The target is a YCII-related domain-containing protein from Pseudomonadota.

Target sequence: MFIVLLKFSDNKAKAGQFMDGHKAWLKRGFDDGIFLMSGSLKPQLGGGIMAHNTSREALEARVNDDPFVTHGIVVPEIIEIEPSQRQPQLEGLFG

Starting minibinder: SSEEKKQRRLQQLRNFQSNTQDDFQVFKAMYAAKIQQAEEEGEEEAAEEAKEKKAAITSMFKEFLKQLQERIQKLEEQ

Computed backbone of the complex, before any changes:
């Protein structure tokens, strides 16, 4: 399982310009079965995503397609958590 | 049957909740060790960065566990 941190940079004021593209990117991650959950980091540090069912390399490529990343609005970090077992398929649980 | 599908979804959600709780414990242990090592080595900036990251991710796990519990409760009420 992976935790993706999307920490706001000095360019966070530009977030509104790219918000629709960011939301579309998020939706693709959920639709592809890679993103399980997303939420805000407190206190307003940025966003967080729980991801699975992917390699680290594929996840890095996916994260680098986020318009917030490509336009320097967030700085991404991927943290791997060693699971005690494989996560179950959850596609129907978040629709 | 509809009740069998509901019970299967509940079990999947409860398994995911349990796995998320376990992963949160692993995460806390990882970061406790990172902080301790940085402090023992006199790496004060690294220790503070690790503490901030631990706090942010802890808040995120708590929010995820809350959303999972709410979804389980909603499905139980159907």
């Amino acid at each position: 399982m992976f935790i993706v941190l999307l920490k706001f940079s000095d360019n966070k004021a530009k977030a509104g310009q790219f918000m629709d593209g960011h939301k579309a990117w998020l939706k693709r991650g959920f639709d592809d079965g890679i993103f399980l959950m997303s939420g805000s980091l407190k206190p307003q540090l940025g966003g967080g995503i729980m991801a699975h069912n992917t390699s680290r390399e594929a996840l890095e490529a996916r994260v680098n397609d986020d318009p917030f990343v490509t336009h320097g609005i967030v700085v991404p970090e991927i943290i791997e958590i060693e699971p005690s077992q494989r996560q179950p398929q959850l596609e129907g649980l978040f629709g | 049957s509809s009740e069998e599908k509901k019970q299967r979804r509940l079990q999947q959600l409860r398994n995911f909740q349990s796995n998320t709780q376990d992963d949160f414990q692993v995460f806390k242990a990882m970061y406790a060790a990172k902080i301790q090592q940085a402090e023992e080595e006199g790496e004060e900036e690294a220790a503070e960065e690790a503490k901030e990251k631990k706090a942010a991710i802890t808040s995120m796990f708590k929010e995820f566990l809350k959303q999972l519990q709410e979804r389980i409760q909603k499905l139980e009420e159907q």

All structures and outcomes here are computed predictions, not experimental measurements.

## Trial 1: S59I

Ser59, on the binder's second helix, only grazes target Lys42. Introduced into the starting design, S59I produces a predicted loss in binding. The variant cannot be placed reliably on the target, so contacts offer no explanation. The start remains the incumbent, the design to beat.

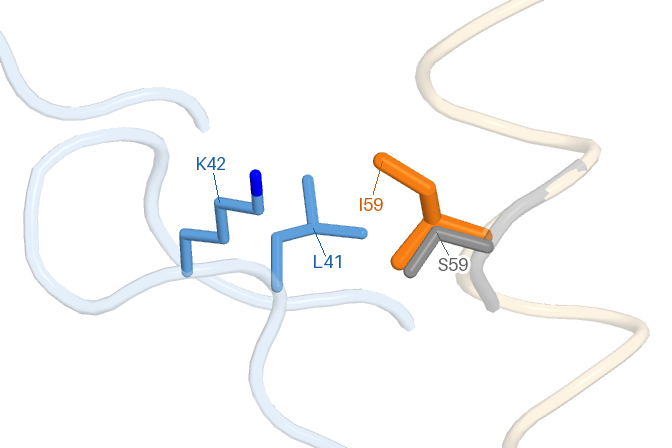
S59I near target Leu41 and Lys42, with the old side chain gray, the new one orange and target residues blue. Throughout, dashed lines are the polar contacts of just the one model drawn; the discussion ignores those that don't recur across predictions.

## Trial 2: Q12L

Gln12, on the binder's first helix, brushes target Leu93. Introduce Q12L and what you get is a decline in modelled binding. No dependable pose emerges, so the cause is unclear, and Gln12 stays.

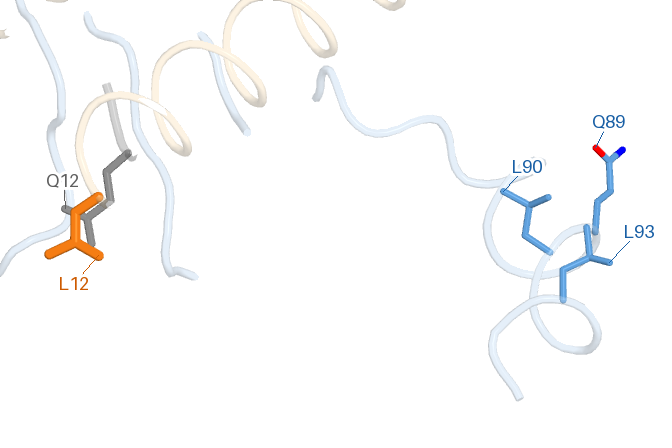
Q12L beside target Gln89, Leu90 and Leu93.

## Trial 3: M60R

Binder Met60, on helix 2, rests against target Ile3, Leu41 and Gly48. When introduced, M60R is predicted to impair binding severely. The binder's placement becomes uncertain, plausibly because a charged group is costly to bury on this nonpolar patch. Met60 stays.

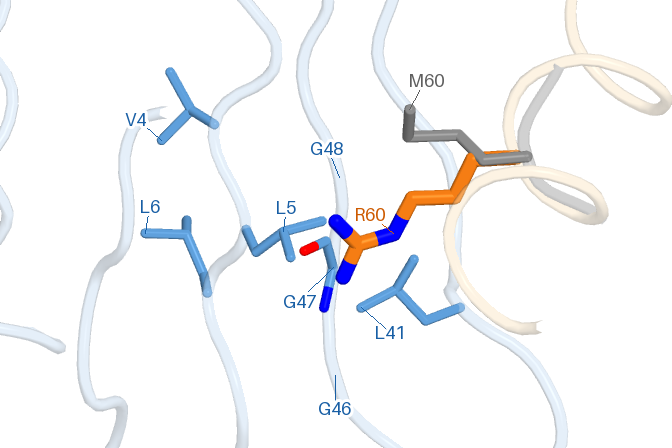
M60R laid onto the incumbent's pose, near target Leu5, Leu41 and Gly48.

## Trial 4: F61V and F64V

On binder helix 2, Phe61 contacts target Ile3 and Met50, while Phe64 covers target Met37, Ser38 and Met50. Together, F61V and F64V are expected to weaken the complex greatly. No credible bound arrangement results. Valines probably leave gaps where the rings lay, though neither swap can be blamed alone. Both are dropped.

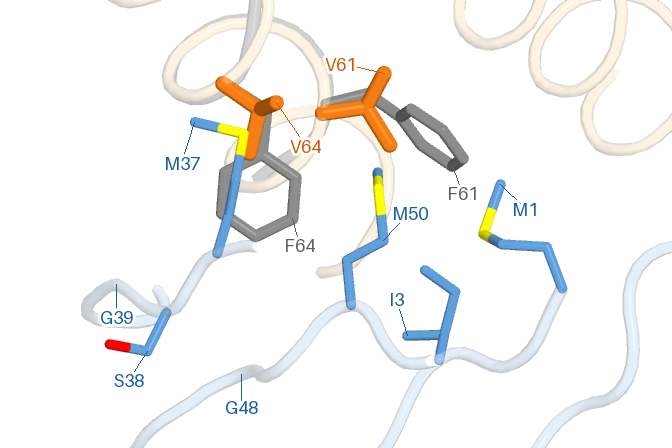
F61V and F64V laid onto the incumbent's pose, with target Ile3, Met37, Ser38 and Met50.

## Trial 5: I57V

Binder Ile57, on helix 2, leans on Leu5 in a target strand. The I57V variant is predicted to bind more strongly. Valine keeps that contact with one carbon fewer, while binder Phe16 loses touch with target Met50. The smaller branched side chain may let the helix sit more comfortably against the strand. This variant becomes the incumbent.

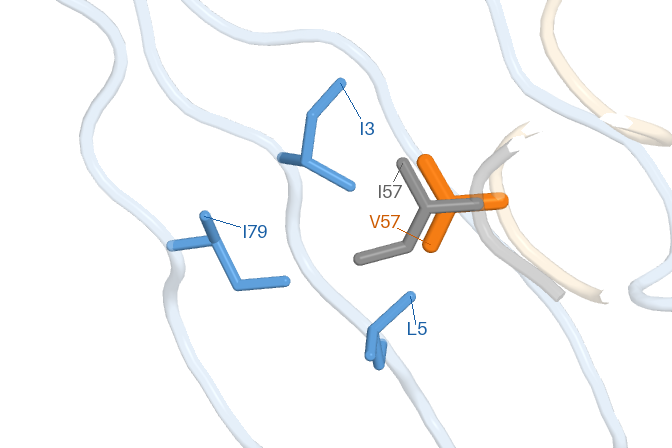
I57V with target Ile3, Leu5 and Ile79.

## Trial 6: V57M

Binder Val57 now supplies the contact with target Leu5. Introduced into the incumbent, V57M produces a large loss in computed binding. There is no trustworthy pose to inspect, but limited room would account for both valine's advantage over isoleucine and the cost of a longer methionine. Val57 stays.

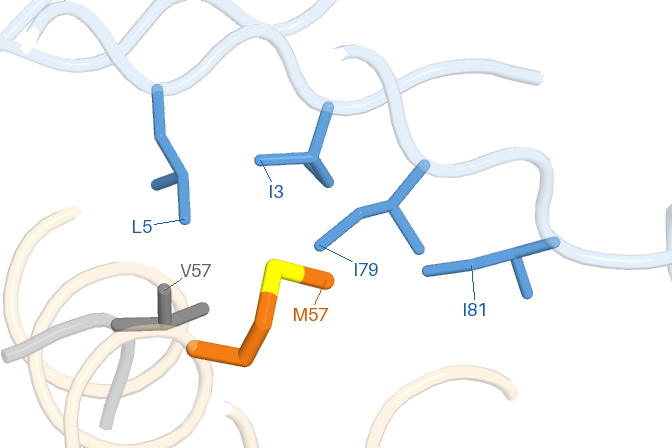
V57M among target Ile3, Leu5, Ile79 and Ile81.

## Trial 7: F16H

Binder Phe16, on helix 1, lies against target Leu36 and Met37. Introduce F16H and the prediction is no real shift in binding. Histidine retains only Leu36, which suggests that the full phenyl ring is dispensable here. The swap is not carried forward.

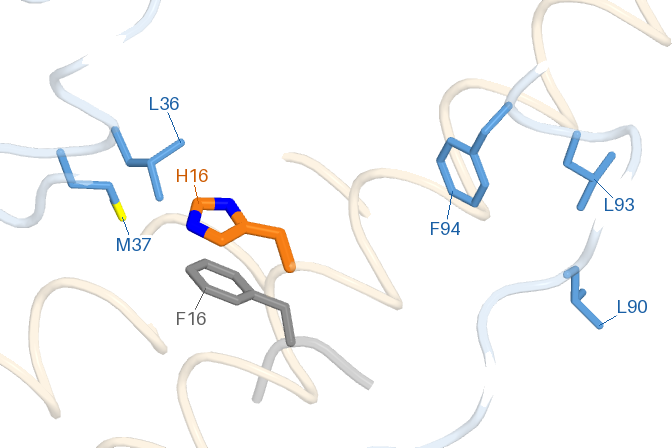
F16H with target Leu36, Met37, Leu90, Leu93 and Phe94.

## Trial 8: F61Y and R71Y

On binder helix 2, Phe61 touches target Ile3, Met50 and Ile81, while Arg71 has no lasting partner. When introduced together, F61Y and R71Y impair predicted binding. Tyr61 keeps Met50 and Ile81 but loses Ile3, and Tyr71 finds no regular contact. Binder Asp23 leaves target Met1, and binder Lys53 approaches the similarly charged target Lys7. A hydroxyl may fit poorly among the nonpolar neighbours of position 61, but the swaps are not tested apart. Neither is kept.

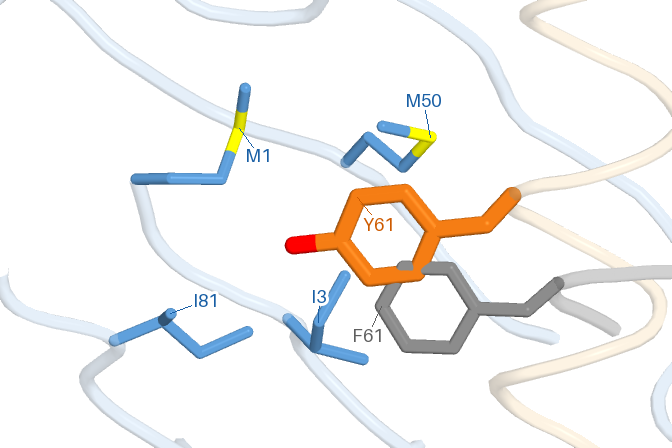
F61Y among target Met1, Ile3, Met50 and Ile81.

## Trial 9: R9K

Binder Arg9, early in helix 1, makes no persistent contact with the target. R9K is expected to leave the complex about as stable as before. Lysine is equally unengaged, although binder Phe16 regains target Met50. Exchanging positive side chains outside the contact surface probably matters little. The incumbent stands.

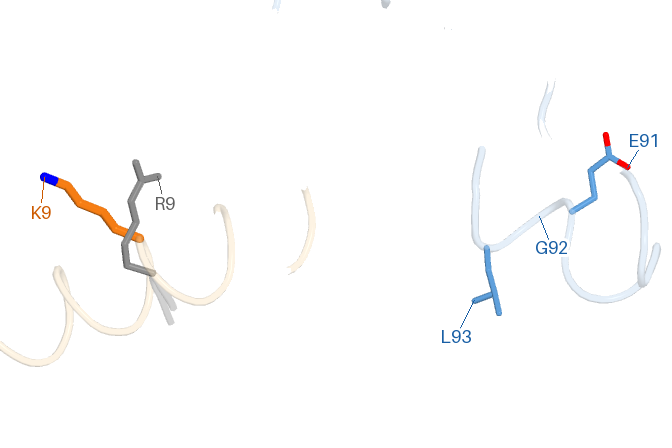
R9K with target Glu91, Gly92 and Leu93.

## Trial 10: D23S

Binder Asp23, on helix 1, sits against target Met1. The D23S variant is predicted to bind about as strongly. Serine skims target Met1, Ile81 and Pro83, and binder Phe16 again reaches target Met50. The negative charge seems unnecessary in this background when a small polar residue replaces it. Asp23 is retained.

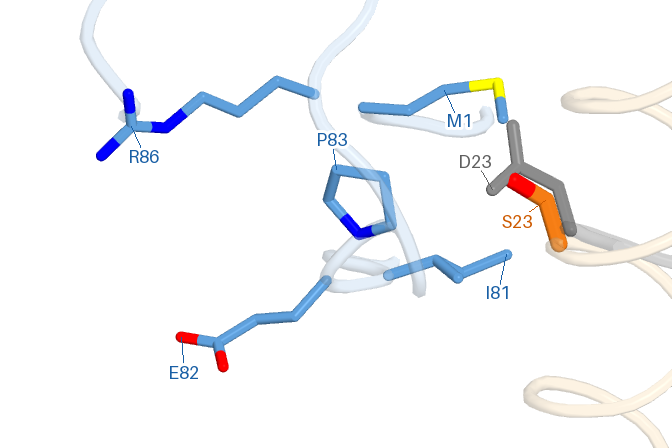
D23S near target Met1, Ile81, Pro83 and Arg86.

## Trial 11: D23V

The same binder aspartate, next to target Met1, now becomes valine. In the incumbent, D23V produces a steep predicted loss in binding. The pose is unresolved. Since serine is tolerated, valine's branched, nonpolar shape is a likelier cause than the missing charge. The swap is discarded.

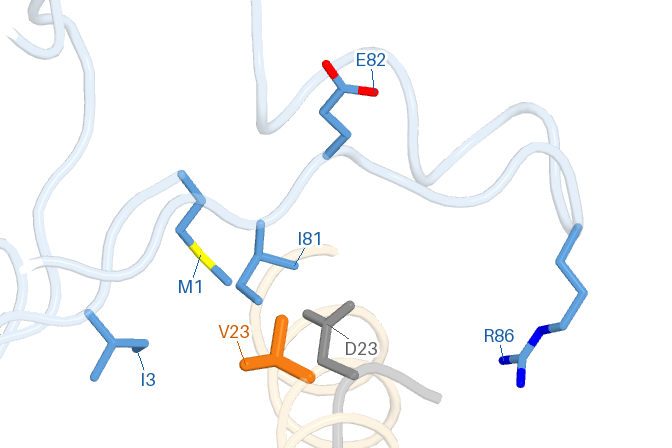
D23V near target Met1, Ile3, Ile81 and Arg86.

## Trial 12: K28L

Binder Lys28, on helix 1, has no stable target partner. Introduce K28L and modelled binding hardly shifts. Leucine has no partner either, so the position presumably lies too far from the interface to matter. The incumbent keeps Lys28.

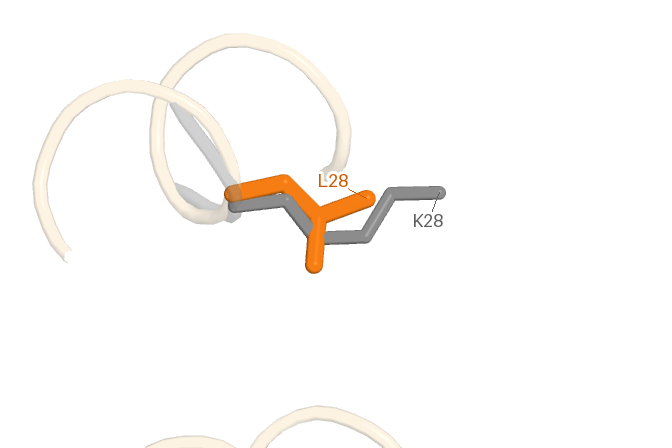
K28L, with no target residue near enough to draw.

## Trial 13: R9Q and V57L

Binder Arg9 holds no steady contact, whereas binder Val57 meets target Leu5. When combined, R9Q and V57L sharply impair computed binding. No convincing complex emerges. Crowding by leucine would fit the isoleucine and methionine results at position 57, though R9Q may contribute. Both swaps are dropped.

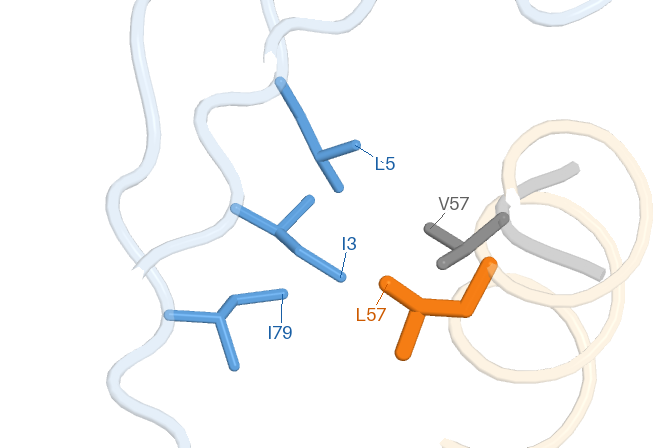
V57L with target Ile3, Leu5 and Ile79.

## Trial 14: M60T and F64Y

Binder Met60 contacts target Ile3, Leu41 and Gly48, and binder Phe64 contacts target Met37, Ser38 and Met50. M60T with F64Y is expected to weaken the complex considerably. The new contacts cannot be read with confidence. Threonine may lack methionine's reach, and tyrosine may bury an unpaired hydroxyl, but their effects cannot be separated. The incumbent holds.

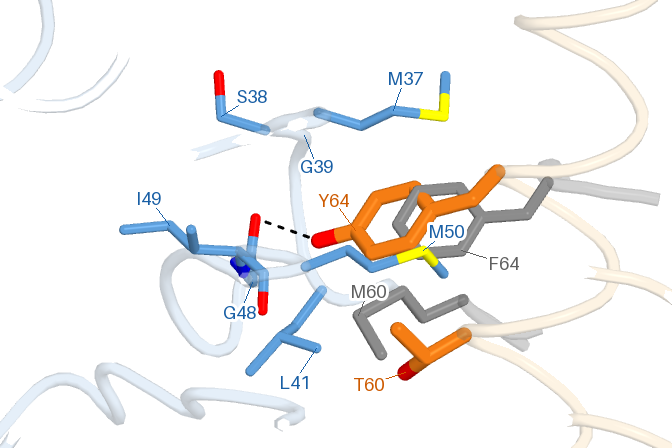
M60T and F64Y with target Met37, Ser38, Leu41, Gly48 and Met50.

## Trial 15: K53T and S59D

On binder helix 2, Lys53 lies against target Leu5 and forms a salt bridge with target Glu77, while Ser59 grazes target Lys42. The variant carrying K53T and S59D is predicted to bind more strongly. The salt bridge goes, Thr53 only brushes target Leu5, Lys7 and Ile79, and Asp59 has no consistent contact. Elsewhere, binder Gln12, Met60 and Phe64 gain contacts with target Leu93, Met50 and Phe94, respectively. A less positive helix may settle better near the target's Lys7 and Lys42, though neither swap earns the credit alone. Both join I57V in the incumbent.

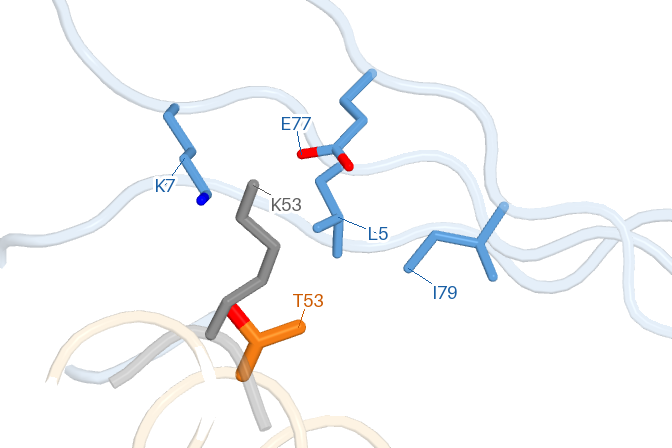
K53T with target Leu5, Lys7, Glu77 and Ile79.

## Trial 16: F16L

In this incumbent, binder Phe16 touches target Leu36, Leu90, Leu93 and Phe94. Introduced here, F16L produces a large gain in predicted binding. Leucine keeps only Leu36, and binder Arg71 loses a contact with target Phe94. These losses do not explain the gain, although a compact aliphatic side chain may fit with less strain than a ring. The swap is kept.

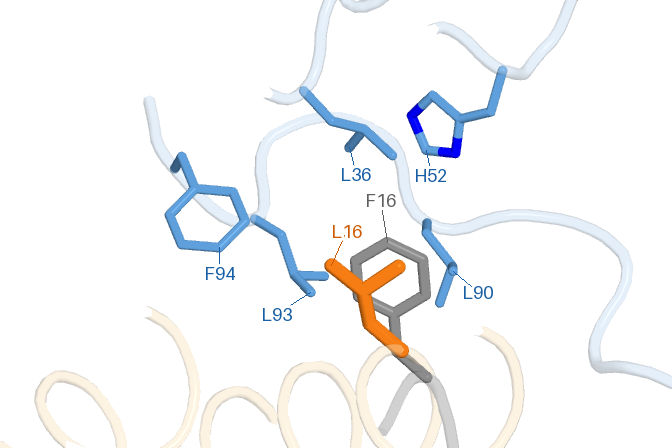
F16L with target Leu36, Leu90, Leu93 and Phe94.

## What the predictions favor

The best design overall carries F16L, K53T, I57V and S59D. It ranks far above the start in predicted binding, with a confidently modelled interface.

Final sequence: SSEEKKQRRLQQLRNLQSNTQDDFQVFKAMYAAKIQQAEEEGEEEAAEEAKETKAAVTDMFKEFLKQLQERIQKLEEQ

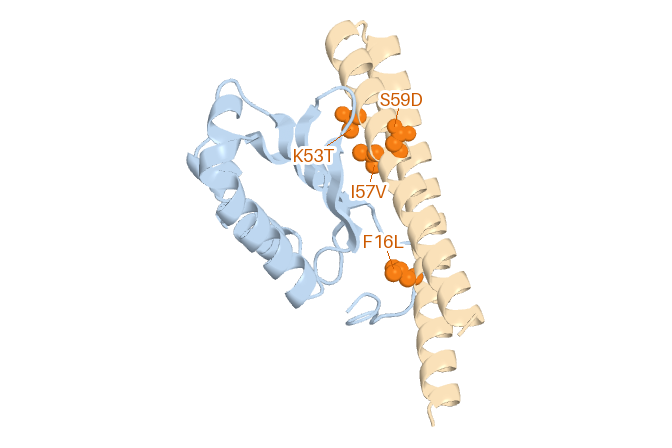
The whole final complex, with the target pale blue, the binder pale orange and side chains that differ from the start as orange spheres.

The predictions favor a hydrophobic face on binder helix 2 laid across the target's strands. Binder Met60 covers target Ile3, Leu41, Gly48 and Ile49; Phe61 meets target Met1, Ile3, Met50 and Ile81; and Phe64 meets target Leu36, Met37 and Met50. Beside these large side chains, position 57 does best with a small valine, which ends up against target Ile3.

On binder helix 1, leucine is favored at position 16, against target Leu36. Binder Val26 and Phe27 cover target Ile81, and Tyr31 covers target Ile79. Position 23 suits a small polar residue, and its aspartate pairs with target Arg86 in the final model. Binder Glu49 likewise pairs with target Lys7, while Thr53 and Asp59 are supported only as a pair.

The predictions argue against arginine at binder position 60, anything larger than valine at 57, valine at 23, and added hydrophobic bulk at edge positions 12 and 59. They also favor leaving Met60, Phe61 and Phe64 intact, since every variant that alters them, alone or alongside another swap, fares worse.